# Side-chain substitutions in a nanobody against a Fusarium EthD domain protein

The target is an EthD domain-containing protein from the fungus Fusarium, and the sequence shown may be one domain of it. The site spans a helical stretch, the loop that follows it and a β-strand.

Target sequence: MAQVLVVYPSGPSFDMDYYLKTHMPLVASKWGPLGLKNYKILNFQEGAPYQVQATLEWESVEVFDKAAANEVAKEIFGDIKNFYNGEPMLLKGPVVAHESVSSS

Starting nanobody (VHH) sequence: EVQLVESGGGLVQPGGSLRLSCAASRFFFEFANMYWVRQAPGKGLEWVSEIRAFSGTIKYPDSVKGRFTISRDNAKNTLYLQMNSLRPEDTAVYYCAATPEPFFGYRDPLNAPYRGQGTLVTVSS

Here is the predicted structure of the unmutated complex.
Amino acid sequence: MAQVLVVYPSGPSFDMDYYLKTHMPLVASKWGPLGLKNYKILNFQEGAPYQVQATLEWESVEVFDKAAANEVAKEIFGDIKNFYNGEPMLLKGPVVAHESVSSS
Amino acid sequence: EVQLVESGGGLVQPGGSLRLSCAASRFFFEFANMYWVRQAPGKGLEWVSEIRAFSGTIKYPDSVKGRFTISRDNAKNTLYLQMNSLRPEDTAVYYCAATPEPFFGYRDPLNAPYRGQGTLVTVSS
């Protein structure tokens, strides 16, 4: 299991409505068949160095790397200009621990 | 398997101009940060120009600013360097370089993971 984090630095304009209604459905439609399992979108508090983060759950980093090199990814990357005026950052890695915390 | 092939080098007199080309393949050129670097005889590698994919930001060191122009044609997967007012100090092998993975935060052109074989520019009387 791996996570891919796409973070959007603060400052440039970000169209959250387009992101949620158009871009992320596009991502799901193109990368879902290639191994994207789910995503969460985080809207950071005002004053943070980043304004938005997408957390993409993948089967593995290798599966993501293949999906990102697939021709369908061009449409995903080419859509970024429609909601964000800056340059996003991408972080990826295997999940090395995932535990539930319960009280008893 | 990123491929970068430079061309357009040659012998030119001081004050002259040359236009270098870099044909790119086997990566999504339009989403890659692209660079020119050069190596003068007996010297280390020197950064010459940068053009970023998403922001479109273009940067030059002071040594070439105002004389060199980087550009890209995403439809042709080609990077260009227009070199004007050439000086003997510009004599070098010029390399096209790439960071083909979109969104990587890396910014050091001299350590870009891919670089072509180079094209020789000689500025001499």
């Amino acid at each position: 299991m791996a996570q891919v984090l796409v973070v959007y630095p603060s400052g440039p304009s970000f169209d959250m409505d387009y992101y949620l209604k158009t871009h992320m459905p596009l991502v799901a439609s193109k990368w879902g068949p290639l191994g994207l399992k789910n995503y969460k979108i985080l809207n950071f508090q005002e004053g943070a160095p980043y304004q938005v983060q997408a957390t993409l759950e993948w089967e593995s980093v290798e599966v993501f790397d293949k999906a990102a090199a697939n021709e369908v990814a061009k449409e995903i990357f080419g859509d970024i200009k429609n909601f964000y005026n800056g340059e996003p950052m991408l972080l990826k890695g295997p999940v090395v621990a995932h535990e539930s915390v319960s009280s008893s | 398997e990123v491929q970068l092939v430079e061309s357009g080098g040659g012998l030119v007199q001081p004050g002259g101009s040359l236009r270098l080309s870099c044909a790119a393949s086997r990566f999504f050129f339009e989403f890659a940060n692209m660079y020119w670097v050069r190596q003068a005889p007996g010297k280390g590698l020197e950064w010459v120009s940068e053009i970023r994919a998403f922001s479109g930001t273009i940067k030059y060191p002071d040594s070439v600013k105002g004389r060199f122009t980087i550009s890209r044609d995403n439809a042709k997967n080609t990077l260009y360097l227009q070199m004007n007012s050439l000086r003997p100090e510009d004599t070098a092998v010029y390399y096209c370089a790439a960071t083909p993975e979109p969104f990587f935060g890396y910014r050091d052109p001299l350590n870009a993971p891919y670089r072509g074989q180079g094209t020789l520019v000689t500025v001499s009387s």

Structures and changes in binding are all predicted here, and none is measured. Residues are numbered sequentially along each chain, without an antibody numbering scheme.

At the start, the binder's CDR1 lays F28 and F31 against the helical stretch around target K74 and F77. Binder F54 in CDR2 meets target I80, while P102 and F103 in CDR3 meet target F77, with F103 also reaching the strand. Binder R52 and R107 form salt bridges to target E87. Each design is made from, and compared with, the best one so far, called the reference.

## Design 1: E101→V

What happens when valine replaces glutamate in CDR3? The substitution is predicted to boost binding greatly. E101 has no stable partner, whereas V101 rests against target F77, an aromatic ring that probably suits a nonpolar neighbor better than a charged one.

The pose also shifts. Binder P102 and F103 leave target F77, while binder F54 reaches it and gains a backbone hydrogen bond to target E87. This design becomes the reference.

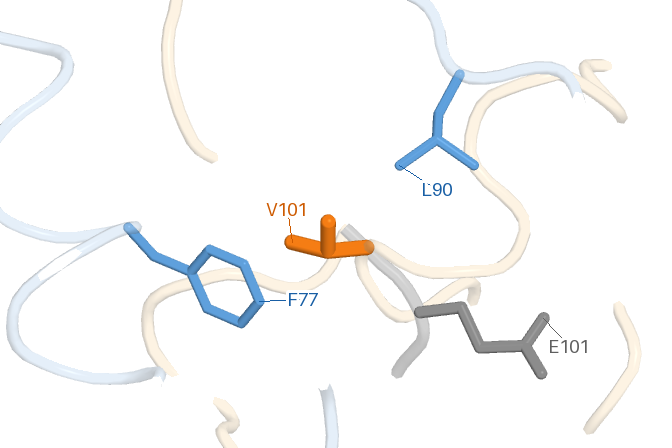
E101→V beside target F77 and L90, with the old side chain in gray, the new one in orange and target residues in blue. The close-ups each come from a single predicted structure, whose polar contacts are dashed; the discussion ignores those that don't recur across predictions.

## Design 2: S55→T

Does an extra methyl group in CDR2 matter? It is predicted to be beneficial. Binder S55 lies against target G86 and E87, with a backbone hydrogen bond to E87, while T55 keeps only the G86 contact. Branching may steady the binder's loop, but the contacts do not explain the gain. T55 is carried forward with V101.

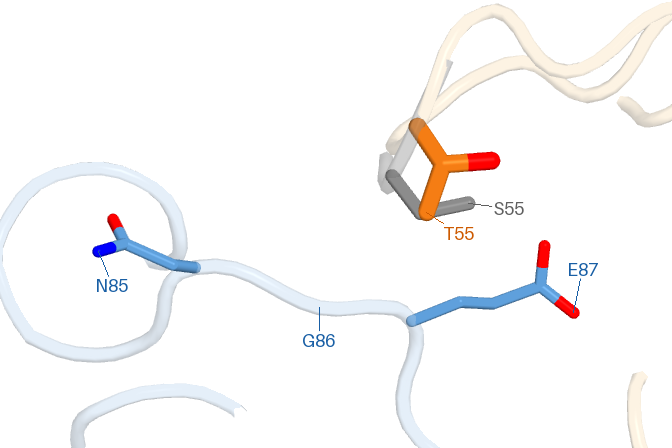
S55→T with target N85, G86 and E87.

## Design 3: F104→S

How does serine fare in place of this CDR3 phenylalanine? It is strongly disfavored by the calculation. F104 sits against target E87 and M89. S104 stays by E87 and hydrogen-bonds to the backbone of target P88, but loses M89, and binder V101 comes off target F77. The new polar bond apparently cannot repay the lost nonpolar packing, so F104 stays.

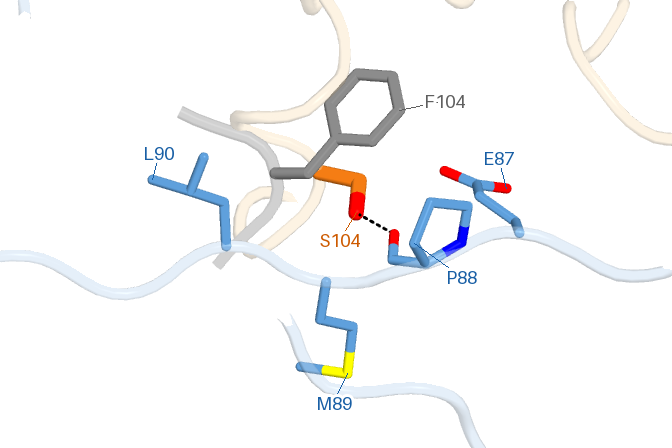
F104→S with target E87, P88, M89 and L90.

## Design 4: N33→S

What follows from exchanging asparagine for serine in CDR1? This design is expected to be a much weaker binder. Either side chain hydrogen-bonds to target E87. Elsewhere, binder F104 loses touch with E87 and binder F54 gains target P88. These modest changes do not explain so large a drop. N33 is retained.

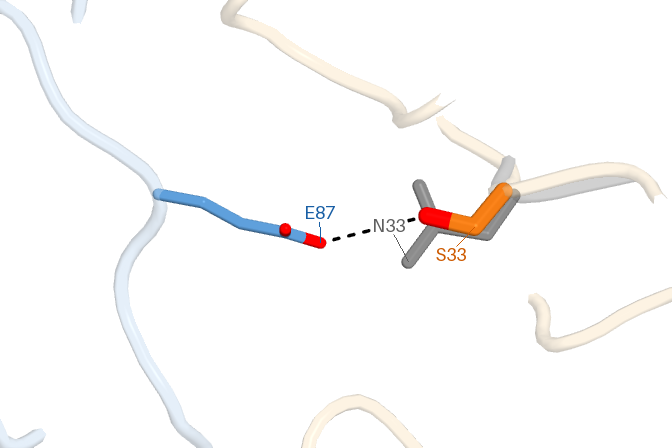
N33→S beside target E87.

## Design 5: F28→G

What if this CDR1 side chain is removed altogether? Its removal is predicted to diminish binding sharply. F28 spreads across target A69, N70, E71, K74 and F77, whereas glycine only grazes K74. The pose shifts, and binder N33 loses its hydrogen bond to target E87, suggesting that the ring helps position the whole nanobody. The reference is unchanged.

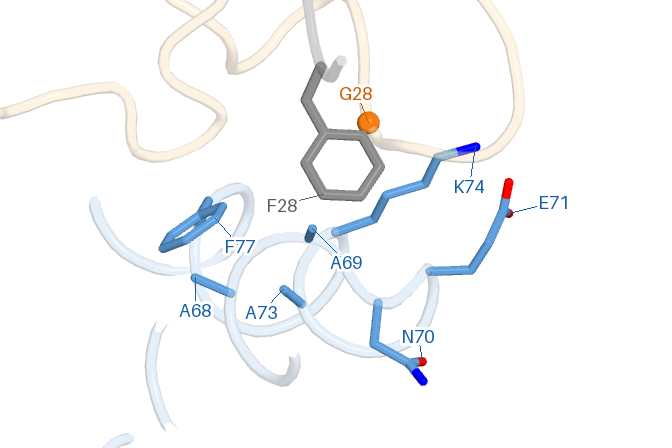
F28→G with target residues including A69, N70, E71, K74 and F77.

## Design 6: F28→E and E30→K

How does CDR1 respond to a new charge and a reversed one? The pair is predicted to be highly deleterious. In the reference, binder F28 covers the helical patch and binder E30 just reaches target K74. The variant cannot be placed reliably, so its contacts are unknown. A carboxylate seems ill suited to the ring's place near target F77 and E71, but this design cannot separate the substitutions. Neither is kept.

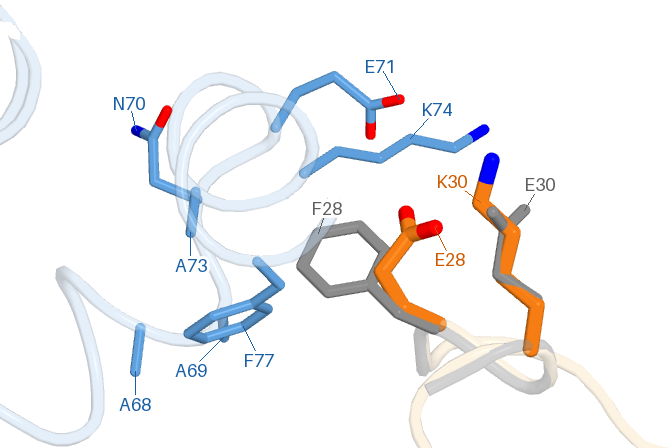
F28→E and E30→K laid onto the reference pose, near target A69, E71, K74 and F77.

## Design 7: F104→V

What does a smaller, still nonpolar residue do at CDR3 position 104? The calculation disfavors it. Valine gives up the ring's contacts with target E87 and M89 and merely brushes target L90. Binder P102 also loses its backbone hydrogen bond to target K92. Reach seems to matter here as well as hydrophobicity, and F104 remains.

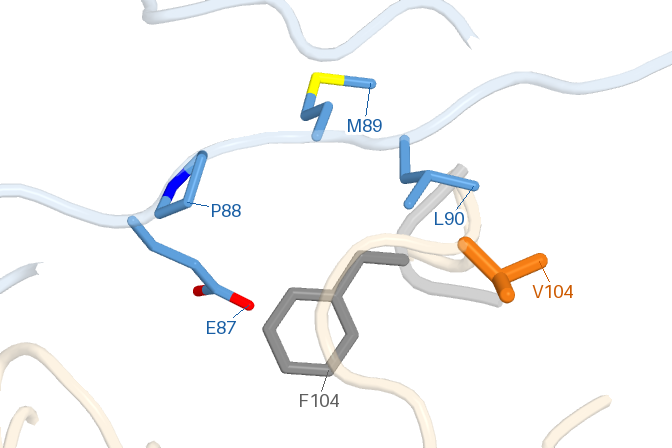
F104→V with target E87, P88, M89 and L90.

## Design 8: V101→F

Does an aromatic ring at CDR3 position 101 make a difference? It is predicted to be about neutral. Valine touches target F77, and phenylalanine extends to target I80, P88 and L90 as well. The cost of fitting a larger ring may offset the added contact. The reference keeps V101.

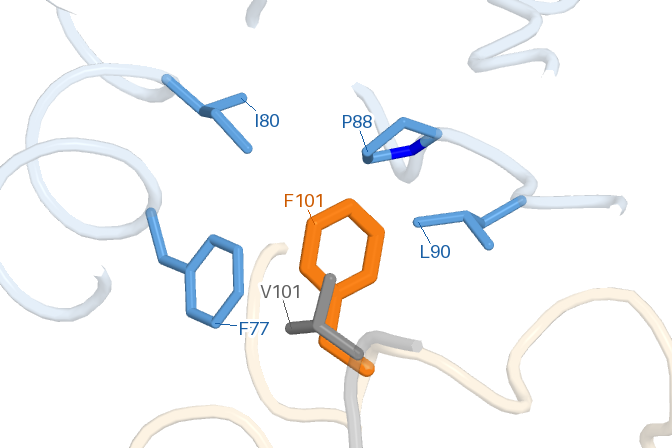
V101→F with target F77, I80, P88 and L90.

## Design 9: T55→N and V101→R

What comes of pairing an amide in CDR2 with a positive charge in CDR3? A far weaker binder is expected. N55 loses threonine's contact with target G86. R101 still meets target F77, but brings a charge to a nonpolar surface, which may be costly. The backbone hydrogen bond from binder P102 to target K92 also disappears. Either substitution could be responsible, and both are dropped.

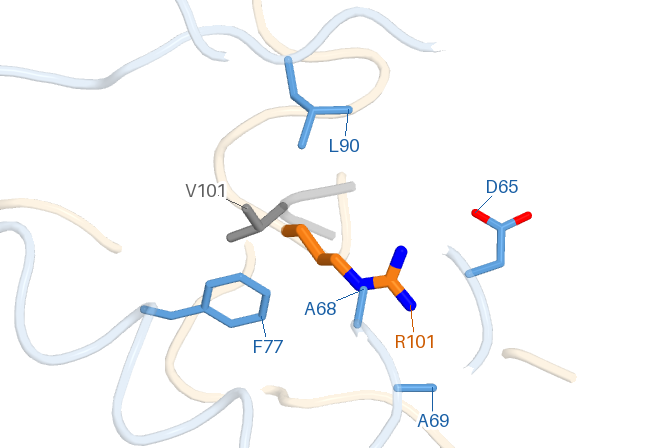
V101→R with target D65, A68, A69, F77 and L90.

## Design 10: N33→T

How does threonine compare with asparagine in CDR1? It is predicted to diminish binding. N33 hydrogen-bonds to target E87, while T33 hardly reaches it, and binder R52 loses its salt bridge to the same glutamate. Since serine is also disfavored, the length and shape of asparagine may help organize the side chains around E87. N33 stays.

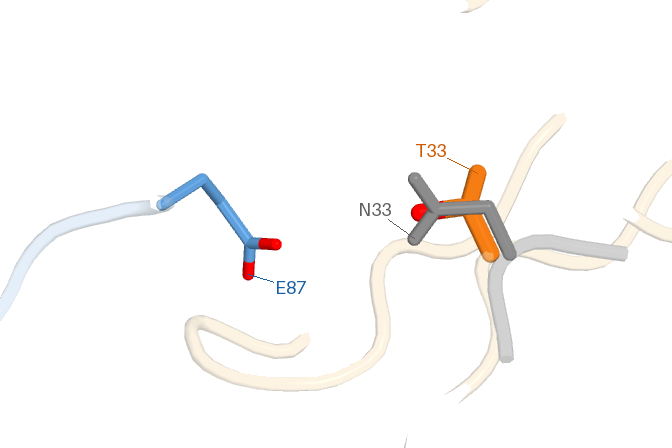
N33→T beside target E87.

## Design 11: F31→D

What is the effect of aspartate at this aromatic position in CDR1? The substitution is predicted to be deleterious. F31 lies over target K74, F77 and G78, where the glycine leaves room for a ring to approach the helix. D31 only skims them. Binder E30 gains a salt bridge to target K74, apparently too little to compensate, and F31 is retained.

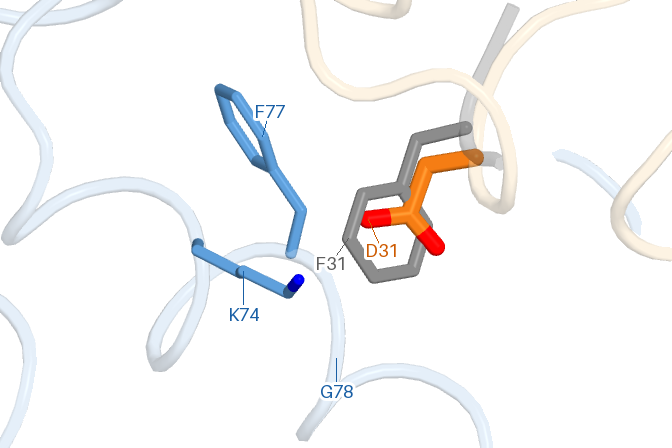
F31→D with target K74, F77 and G78.

## Design 12: V101→I and F103→E

What happens when CDR3 takes a longer branched residue and trades a ring for an acid? The combination is favored by the calculation. I101 keeps valine's contact with target F77. Binder F103, which in the reference leans on target K92, gives way to a glutamate that forms a salt bridge with that lysine, despite lying near the negative target D65.

The charge pair, a fuller fit at 101 or both may account for the gain. Both substitutions enter the new reference, alongside T55.

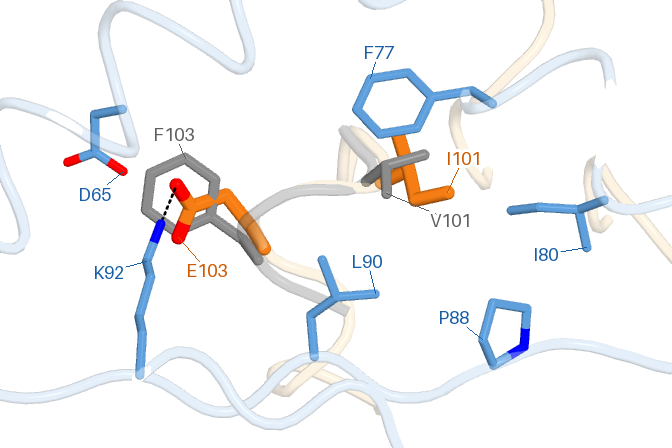
V101→I and F103→E with target D65, F77, I80, P88, L90 and K92.

## Design 13: R107→P

How does proline fare further along CDR3? The design is expected to be a weaker binder. R107 by now has only a glancing contact with target M89, and P107 has no lasting partner. Binder P102, however, loses its backbone hydrogen bond to target K92, so proline may act indirectly by constraining the loop. R107 is kept.

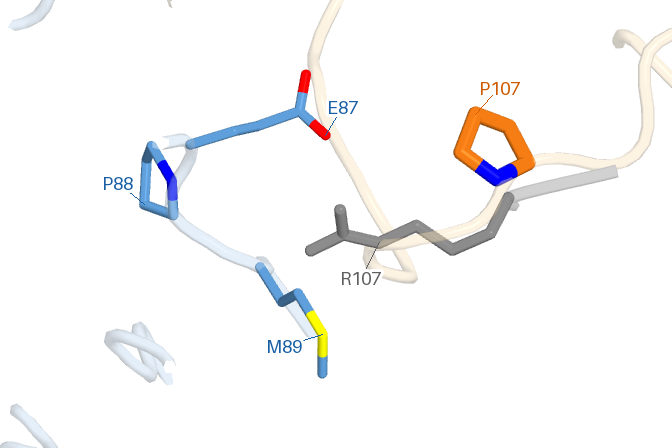
R107→P with target E87, P88 and M89.

## Design 14: R52→W and I101→D

What results from tryptophan in CDR2 together with aspartate in CDR3? The calculation strongly disfavors the pair and yields no trustworthy binding arrangement. Tryptophan cannot reproduce the salt bridge from binder R52 to target E87, and aspartate puts a charge where I101 meets target F77. Both are plausible causes, and their shares are unknown. The reference stands.

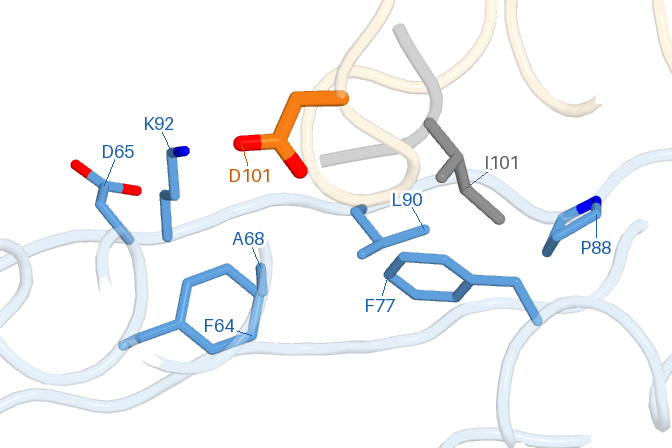
I101→D laid onto the reference pose, near target residues including D65, F77, L90 and K92.

## Design 15: F28→E

What does glutamate at CDR1 position 28 do by itself? It is predicted to be severely deleterious. F28 covers target A69, E71, K74 and F77, and with E28 the complex is too uncertain to read. Lost ring packing and repulsion from target E71 are possible reasons. This substitution alone could therefore account for the outcome of design 6, although the reference differs. F28 stays.

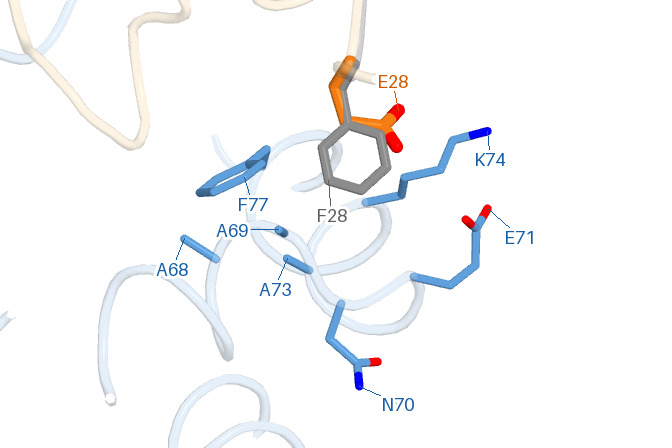
F28→E laid onto the reference pose, near target A69, E71, K74 and F77.

## Design 16: F28→L and F104→L

How do leucines compare with phenylalanines in CDR1 and CDR3? Together they are predicted to diminish binding. L28 holds target K74 and F77 but loses A69 and E71. L104 exchanges firm contact with target E87 for faint ones with E87, P88, L90 and L91. Leucine may cover these surfaces less well than a flat ring, though neither position can be singled out. Both phenylalanines remain.

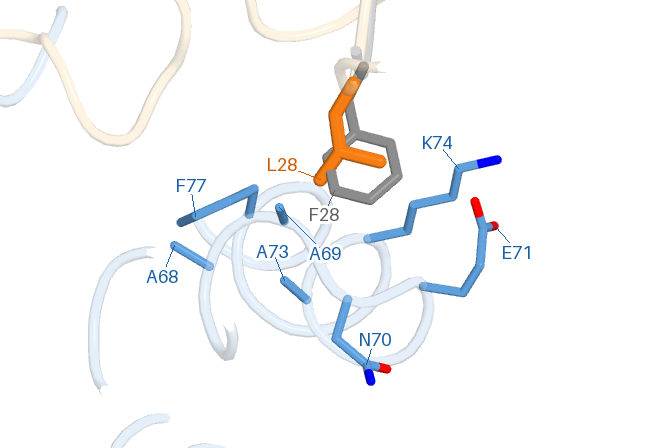
F28→L with target residues including A69, E71, K74 and F77.

## Design 17: E103→D

Does shortening this CDR3 acid change anything? The effect is predicted to be essentially neutral. D103 preserves the salt bridge to target K92 and no longer crowds target D65, while binder P102 gains target F64 and binder F104 gains target M89. Charge appears to matter more than length here. The reference keeps E103.

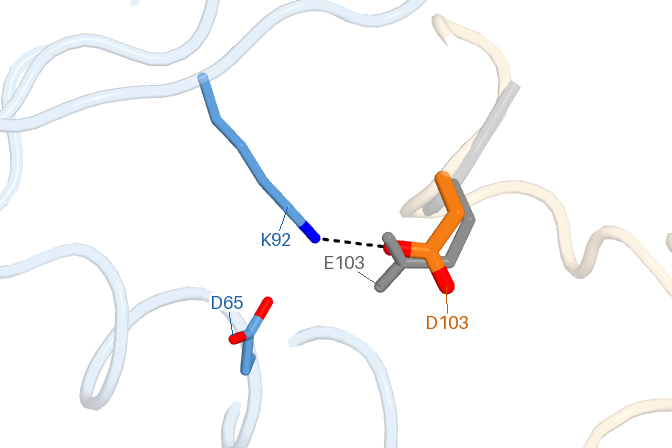
E103→D with target D65 and K92.

## Design 18: I101→F

How does phenylalanine at 101 fare now that position 103 is acidic? It is disfavored by the calculation. F101 keeps isoleucine's contact with target F77 and adds P88 and L90. Target K92, however, loses both its salt bridge with binder E103 and its hydrogen bond with the backbone of binder P102. The ring, neutral against valine in design 8, may here push the loop away from that lysine. I101 is retained.

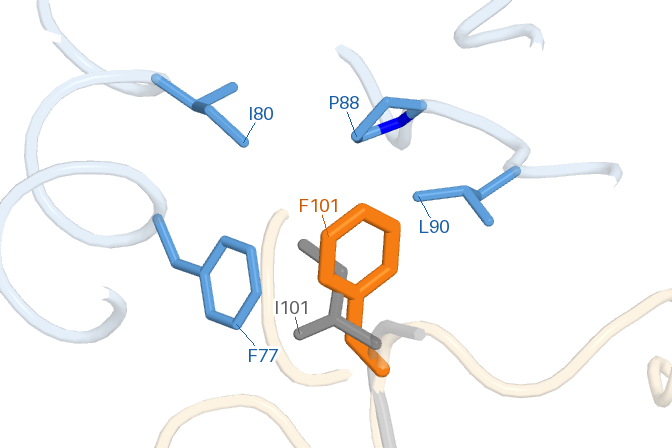
I101→F with target F77, I80, P88 and L90.

## The resulting nanobody

Design 12 ranks best overall. It differs from the start by S55→T, E101→I and F103→E, is expected to be a much stronger binder, and has a confidently predicted interface.

Final sequence: EVQLVESGGGLVQPGGSLRLSCAASRFFFEFANMYWVRQAPGKGLEWVSEIRAFTGTIKYPDSVKGRFTISRDNAKNTLYLQMNSLRPEDTAVYYCAATPIPEFGYRDPLNAPYRGQGTLVTVSS

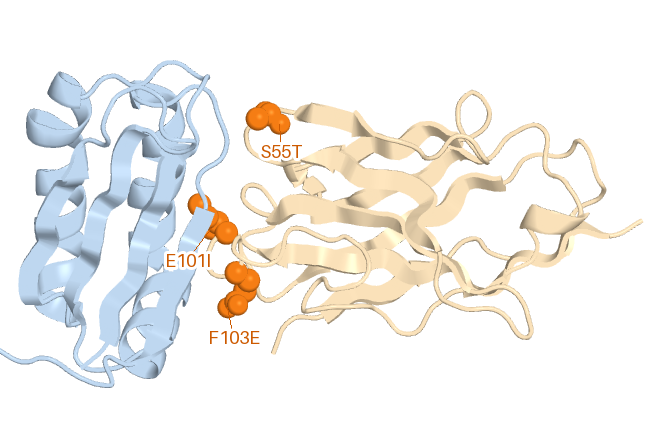
The whole final complex, with the target in pale blue, the binder in pale orange and the side chains that differ from the start as orange spheres.

## What this target wants from a binder

On the helical face around target K74 and F77, the predictions favor nonpolar cover: phenylalanine at binder positions 28 and 31, and a branched aliphatic residue at 101. Around target E87, they favor asparagine at binder 33 and phenylalanine at 104, with threonine at 55 beside target G86. The best design also keeps binder R52 paired with target E87, though that arginine is never varied alone.

Along the strand, glutamate or aspartate at binder 103 pairs with target K92, and the backbones of binder P102 and G105 hydrogen-bond to target K92 and L90, respectively. The predictions argue against acids at binder 28 and 31, charge at 101, smaller side chains at 28, 33 and 104, and proline at 107. Extra bulk at 101 brings more contact but no predicted gain.